The target is a DUF3791 domain-containing protein from Campylobacter.

Target sequence: MSVNIASFIIYIIHKIARLEKTSPAQVYIALDKSGCIDEYLVPFYDELHSMDASLVASDALLWLEKHGAKI

Starting antibody Fv, with heavy and light chains each numbered sequentially: VH: EVQLVQSGAEVKKPGSSVKVSCKASGGSLRYYFISWVRQAPGQGLEWMGGILPLFGDANYAQKFQGRVTITADESTSTAYMELSSLRSEDTAVYYCARLLAPLYHADEILGSWGQGTLVTVSS VL: NFMLTQPHSVSESPGKTVTISCTRSSGSFRRYYVYWYQQRPGSAPTTVIYRNNKRPSGVPDRFSGSIDSSSNSASLTISGLKTEDEADYYCQSFDSSRRYVVFGGGTKLTVL

All structures and outcomes here are computed predictions rather than measurements.

## Round 1: light R99H

Should light R99H be adopted, the target is predicted to be held far more weakly. In CDR-L3, the arginine forms a salt bridge with target D52 and lies against target L55. Histidine still touches D52 but loses both the bridge and L55, probably because it is shorter and mostly uncharged. The starting design stays.

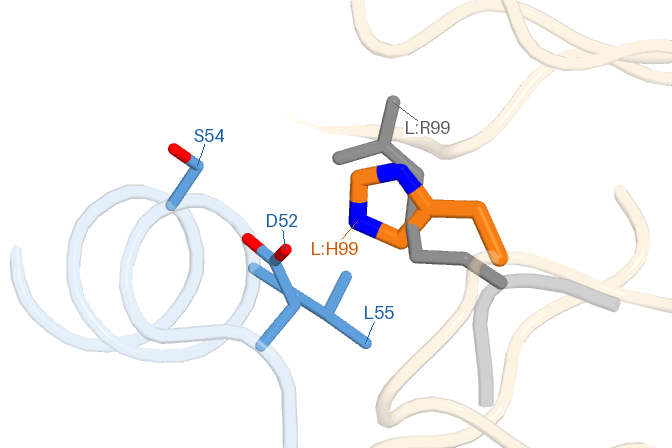
Light R99H beside target D52, S54 and L55, with the old side chain gray, the new one orange and the target's residues blue. In every panel, a dashed line is a polar contact in that particular model; only those that persist from model to model count as bonds in the text.

## Round 2: heavy Y32R

Heavy Y32R leaves the antibody a weaker predicted binder. This CDR-H1 position keeps its contact with target L62 and gains a salt bridge to target E65. However, heavy Y31 loses its hydrogen bond and packing with E65, and heavy F55 loses target A57. The new bridge seems not to repay what it displaces, so tyrosine stays.

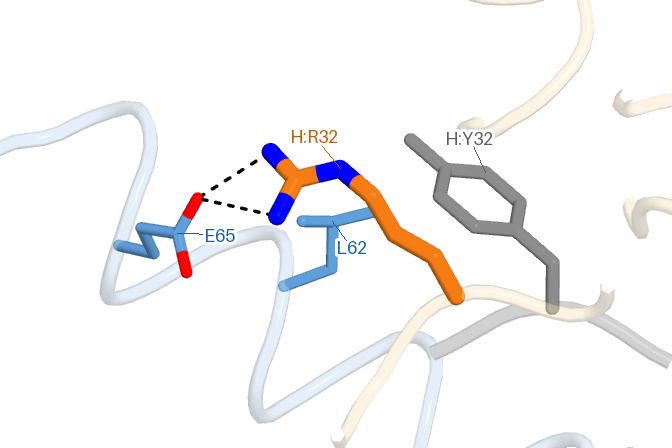
Heavy Y32R with target L62 and E65.

## Round 3: heavy L103R

So here's the deal with heavy L103R: it is predicted to bind better, and it becomes the best design so far. The CDR-H3 leucine rests against target F44, E47 and L48, whereas the arginine only grazes target D59. Elsewhere, light R31 gains a hydrogen bond to target S50. A positive charge may suit this acidic neighborhood, but the arginine's contacts in this model don't explain the gain.

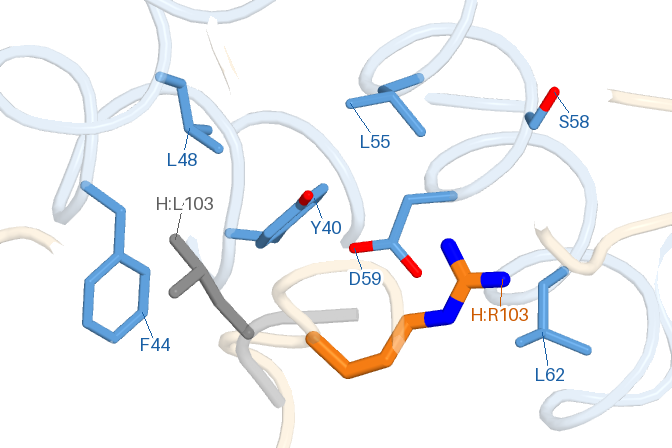
Heavy L103R among target Y40, F44, L48, L55, S58, D59 and L62.

## Round 4: light S96A

With light S96A, the target is expected to be held about as tightly as by the best design so far. The CDR-L3 serine touches target M51 and shares a backbone hydrogen bond with target D52, while alanine just brushes target S50 and M51. The serine's contacts apparently add little, but with nothing gained, the substitution is dropped.

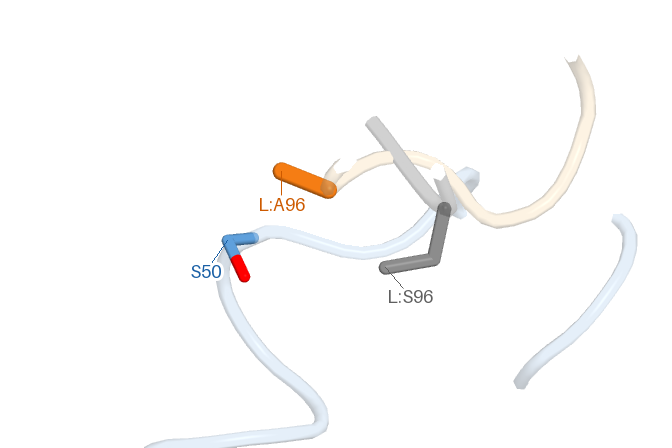
Light S96A near target S50, with the old binder overlaid on the new pose.

## Round 5: heavy R30H

Heavy R30H makes for a far weaker predicted binder and is discarded. The CDR-H1 arginine forms a salt bridge with target E20. The variant can't be placed reliably on the target, so there are no new contacts to compare. Losing a long, positive side chain opposite the glutamate is a plausible cause.

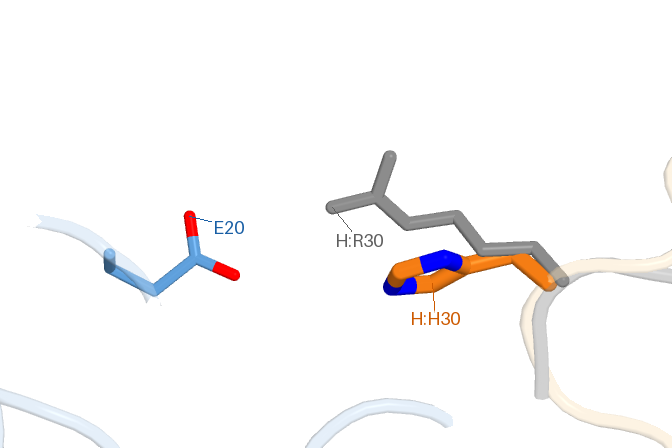
Heavy R30H near target E20, with the variant overlaid on the earlier design's pose.

## Round 6: heavy Y31H

Here's how heavy Y31H fares: its computed binding is far worse, so tyrosine stays. This CDR-H1 ring lies against target L61, L62 and E65 and hydrogen-bonds to E65. Histidine is smaller and more polar, so it probably covers the leucines poorly, though the variant's placement is too uncertain to check.

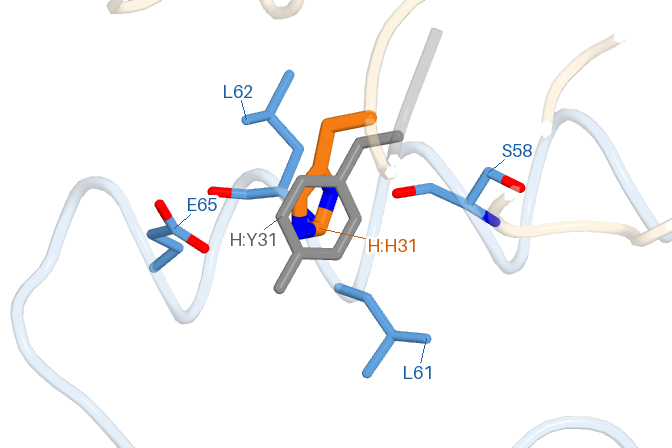
Heavy Y31H overlaid on the earlier design's pose, with target S58, L61, L62 and E65.

## Round 7: heavy L54V

Should heavy L54V go in, the target is predicted to be held more tightly. The CDR-H2 leucine reaches target L19, S58 and L61, while valine keeps only S58. Heavy Y31 also gains packing against target S58 and gives up packing against target E65. The smaller side chain may let neighboring loops settle more comfortably. Heavy L54V joins heavy L103R in the best design so far.

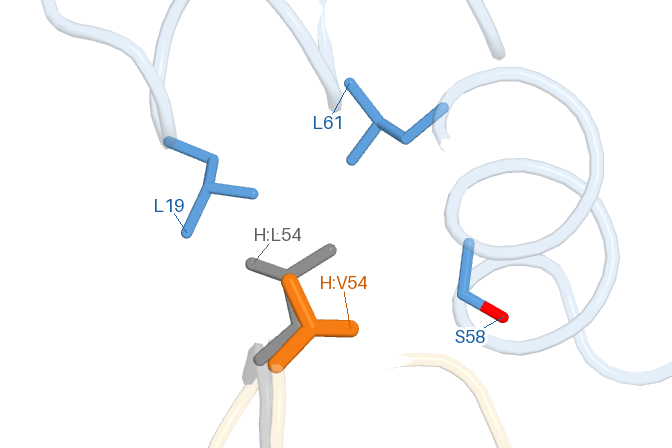
Heavy L54V with target L19, S58 and L61.

## Round 8: heavy A101T

Heavy A101T leaves the antibody about as good a predicted binder as before. Neither alanine nor threonine makes lasting contact with the target from this CDR-H3 position, which probably explains why the extra bulk and hydroxyl matter so little. Alanine is kept.

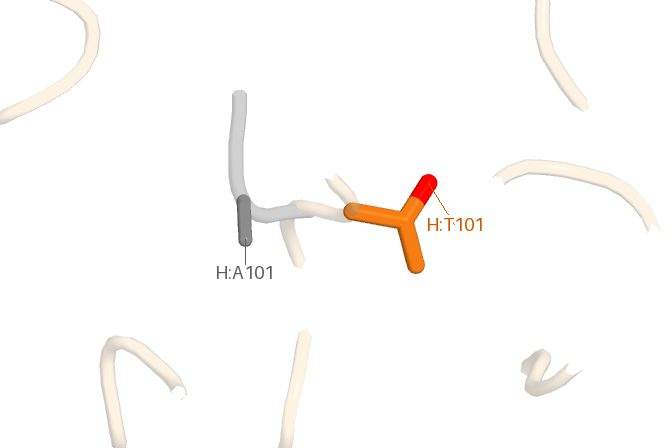
Heavy A101T, with no target residue near enough to draw.

## Round 9: heavy Y104G

The story with heavy Y104G is that modelled binding gets worse. The CDR-H3 tyrosine sits against target Y40, L62, W63 and K66. Glycine makes no steady contact, and the antibody docks differently. Removing the ring likely uncovers a largely hydrophobic patch and may also loosen the loop. The substitution is dropped.

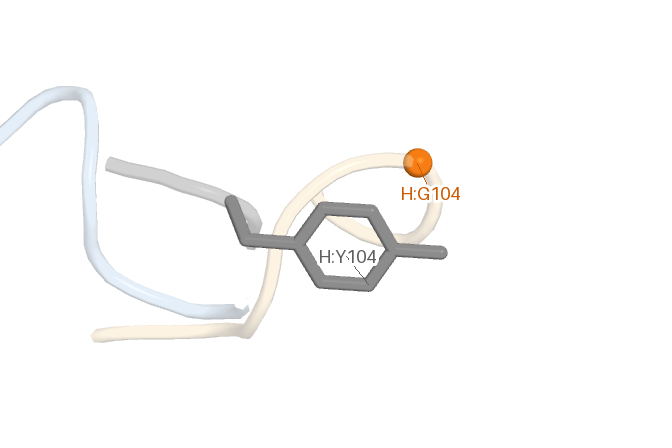
Heavy Y104G, with the old binder overlaid on the new pose and no target residue near enough to draw.

## Round 10: heavy G56D and Y104F

Adopt heavy G56D and Y104F together, and the target is expected to be held more tightly. Heavy position 56, in CDR-H2, has no persistent target contact before or after. Heavy F104 keeps target Y40, L62 and W63 and trades K66 for D59, while heavy Y31 stops packing against target S58.

A ring without a hydroxyl may suit this patch better, or the aspartate may act indirectly. Neither substitution is tested alone, so neither gets the credit. Both are carried into the best design so far.

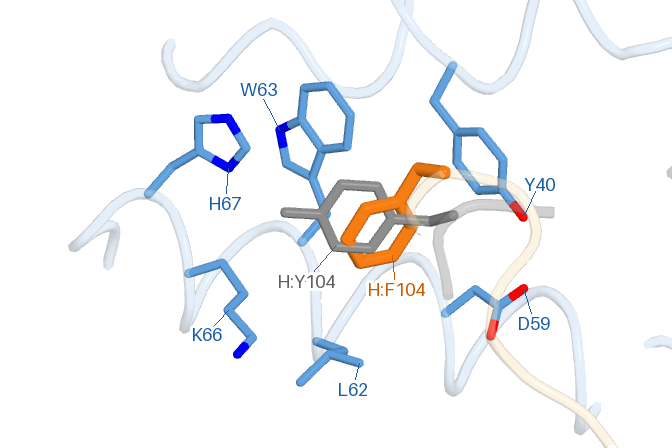
Heavy Y104F with target Y40, D59, L62, W63, K66 and H67.

## Round 11: heavy Y31V

Heavy Y31V leaves a far weaker binder in the prediction. At this stage the tyrosine covers target L61 and L62 and makes a backbone hydrogen bond to target S58. Valine retains only L62, and heavy P102 loses target D59. Taken with the histidine result, this suggests that neither a small ring nor a small hydrophobic group can replace tyrosine, which stays.

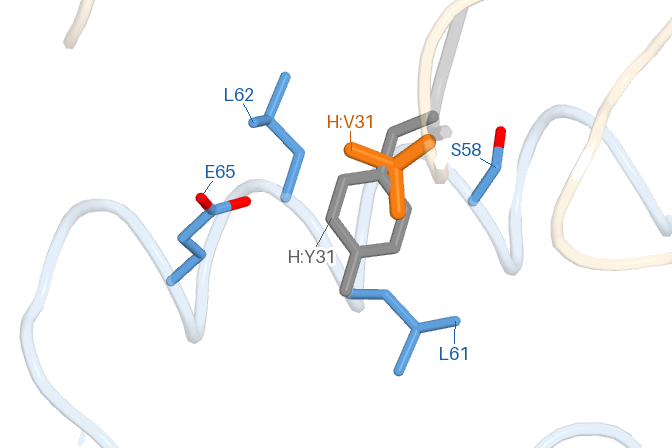
Heavy Y31V with target S58, L61, L62 and E65.

## Round 12: heavy D57Q

So here's the deal with heavy D57Q: it is predicted to bind worse. The CDR-H2 aspartate hydrogen-bonds to target S54 but sits near the like charge of target D52. Glutamine removes that repulsion and hydrogen-bonds to both. However, heavy R103 loses a contact it has by now made with target Y40, and light R99 loses target L55. Those losses may outweigh the tidier local chemistry. Aspartate is kept.

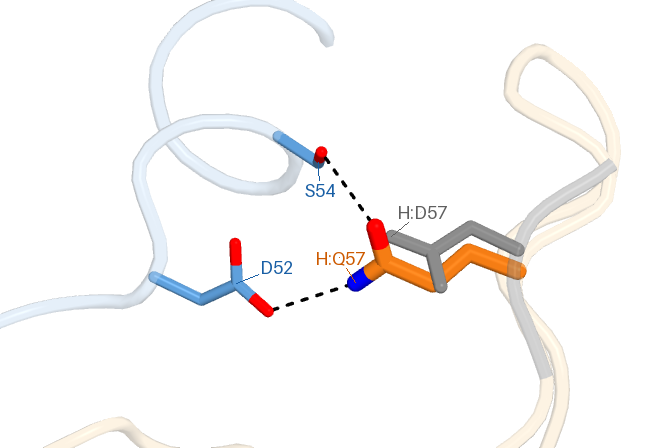
Heavy D57Q with target D52 and S54.

## Round 13: light S96Y and S97I

Should light S96Y and S97I be adopted, the modelled hold on the target weakens. In CDR-L3, the tyrosine settles against target M51, which the serine only brushes. The backbone hydrogen bond to target D52 moves from light position 97 to 96, leaving the isoleucine skimming target S50 and D52.

Heavy H105 gains target L62, but light R98 loses target M51 and its salt bridge to target E47, and heavy Y31 loses its bond to target S58. The added bulk may shift the loop, though the two effects can't be separated. Both serines stay.

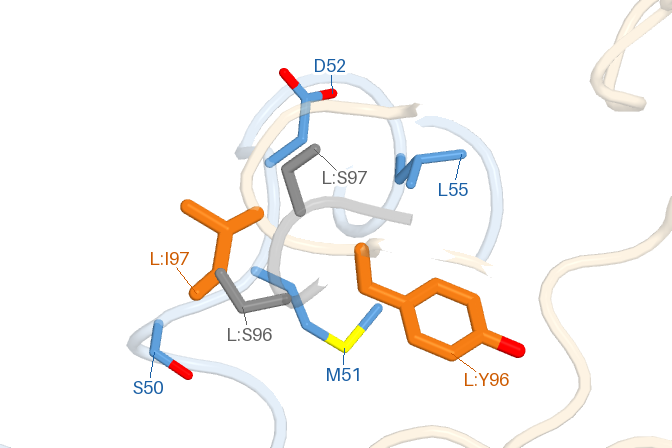
Light S96Y and S97I with target S50, M51, D52 and L55, the old binder overlaid on the new pose.

## Round 14: light R99F

Light R99F makes the antibody a far weaker predicted binder. Phenylalanine touches target D52, S54 and L55 but can't form the arginine's salt bridge to D52. Light S97 and heavy Y31 lose their backbone bonds to target D52 and S58, respectively, and heavy L100 loses target L55.

New hydrogen bonds from heavy F104 and H105 to target D59, plus heavy P102 meeting target L55, don't compensate. Both histidine and phenylalanine lose the bridge here, which points to the charge as important. Arginine stays.

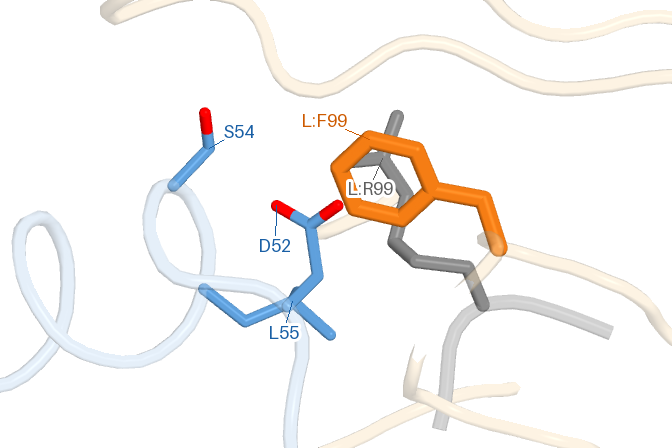
Light R99F with target D52, S54 and L55.

## Round 15: heavy H105Y

Here's where heavy H105Y lands: computed binding is about the same. Either ring leans on target K66 from CDR-H3, so the larger tyrosine seems to add nothing useful. Histidine is kept.

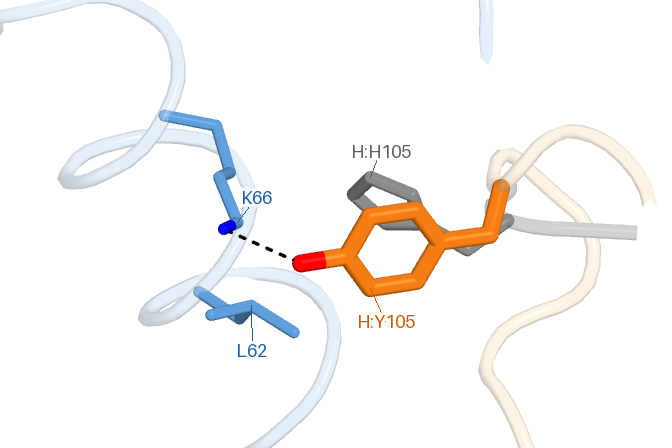
Heavy H105Y with target L62 and K66.

## Round 16: heavy Y31M and D57K

With heavy Y31M and D57K, the target is predicted to be held far more weakly. Methionine replaces the ring covering target L61 and L62, and lysine replaces the aspartate bonded to target S54. Lysine could in principle pair with target D52, but no dependable pose emerges to show it. Other substitutions at each position also hurt, so either could be responsible. Neither is kept.

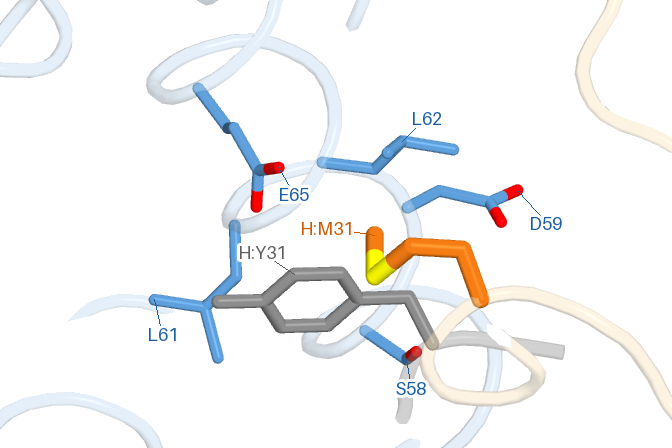
Heavy Y31M overlaid on the earlier design's pose, with target S58, D59, L61, L62 and E65.

## What the predictions favor

The overall best design carries heavy L54V, G56D, L103R and Y104F. It is predicted to bind far better than the start, with a confidently modelled interface.

Final sequence: VH: EVQLVQSGAEVKKPGSSVKVSCKASGGSLRYYFISWVRQAPGQGLEWMGGILPVFDDANYAQKFQGRVTITADESTSTAYMELSSLRSEDTAVYYCARLLAPRFHADEILGSWGQGTLVTVSS VL: NFMLTQPHSVSESPGKTVTISCTRSSGSFRRYYVYWYQQRPGSAPTTVIYRNNKRPSGVPDRFSGSIDSSSNSASLTISGLKTEDEADYYCQSFDSSRRYVVFGGGTKLTVL

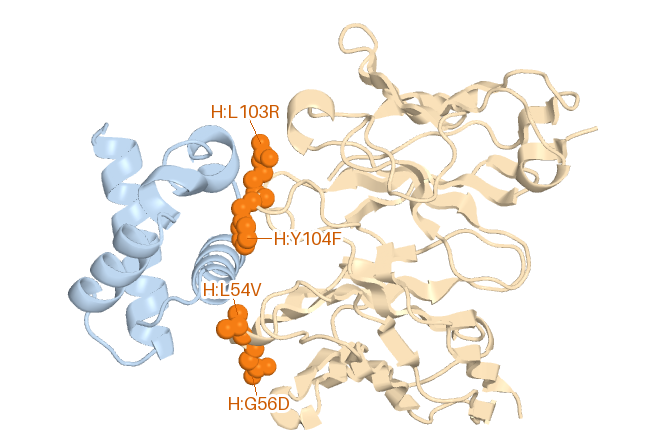
The final complex, with the target pale blue, the binder pale orange and side chains that differ from the start as orange spheres.

The predictions favor large aromatic rings on the target's hydrophobic helical surface: heavy Y31 over target L61 and L62, and heavy F104 against target Y40, L62 and W63. The compact heavy V54 is preferred to leucine beside target S58. Heavy F33, L52 and L100 surround target L55, and heavy F55 reaches target K15 and L19, though none of those four is varied.

They also favor arginines facing the target's acidic residues. Light R99 pairs with target D52, and in the final model light R98 and heavy R103 both bridge to target E47, with R103 also lying along target Y40 and F44. Heavy R30 looks worth keeping, although its early bridge to target E20 is absent from the final model.

The predictions argue against shrinking heavy Y31, stripping the ring from heavy position 104, replacing heavy R30 or light R99, or enlarging light S96 and S97 together. They also argue against adding a polar contact at the expense of existing ones, as heavy Y32R and D57Q do.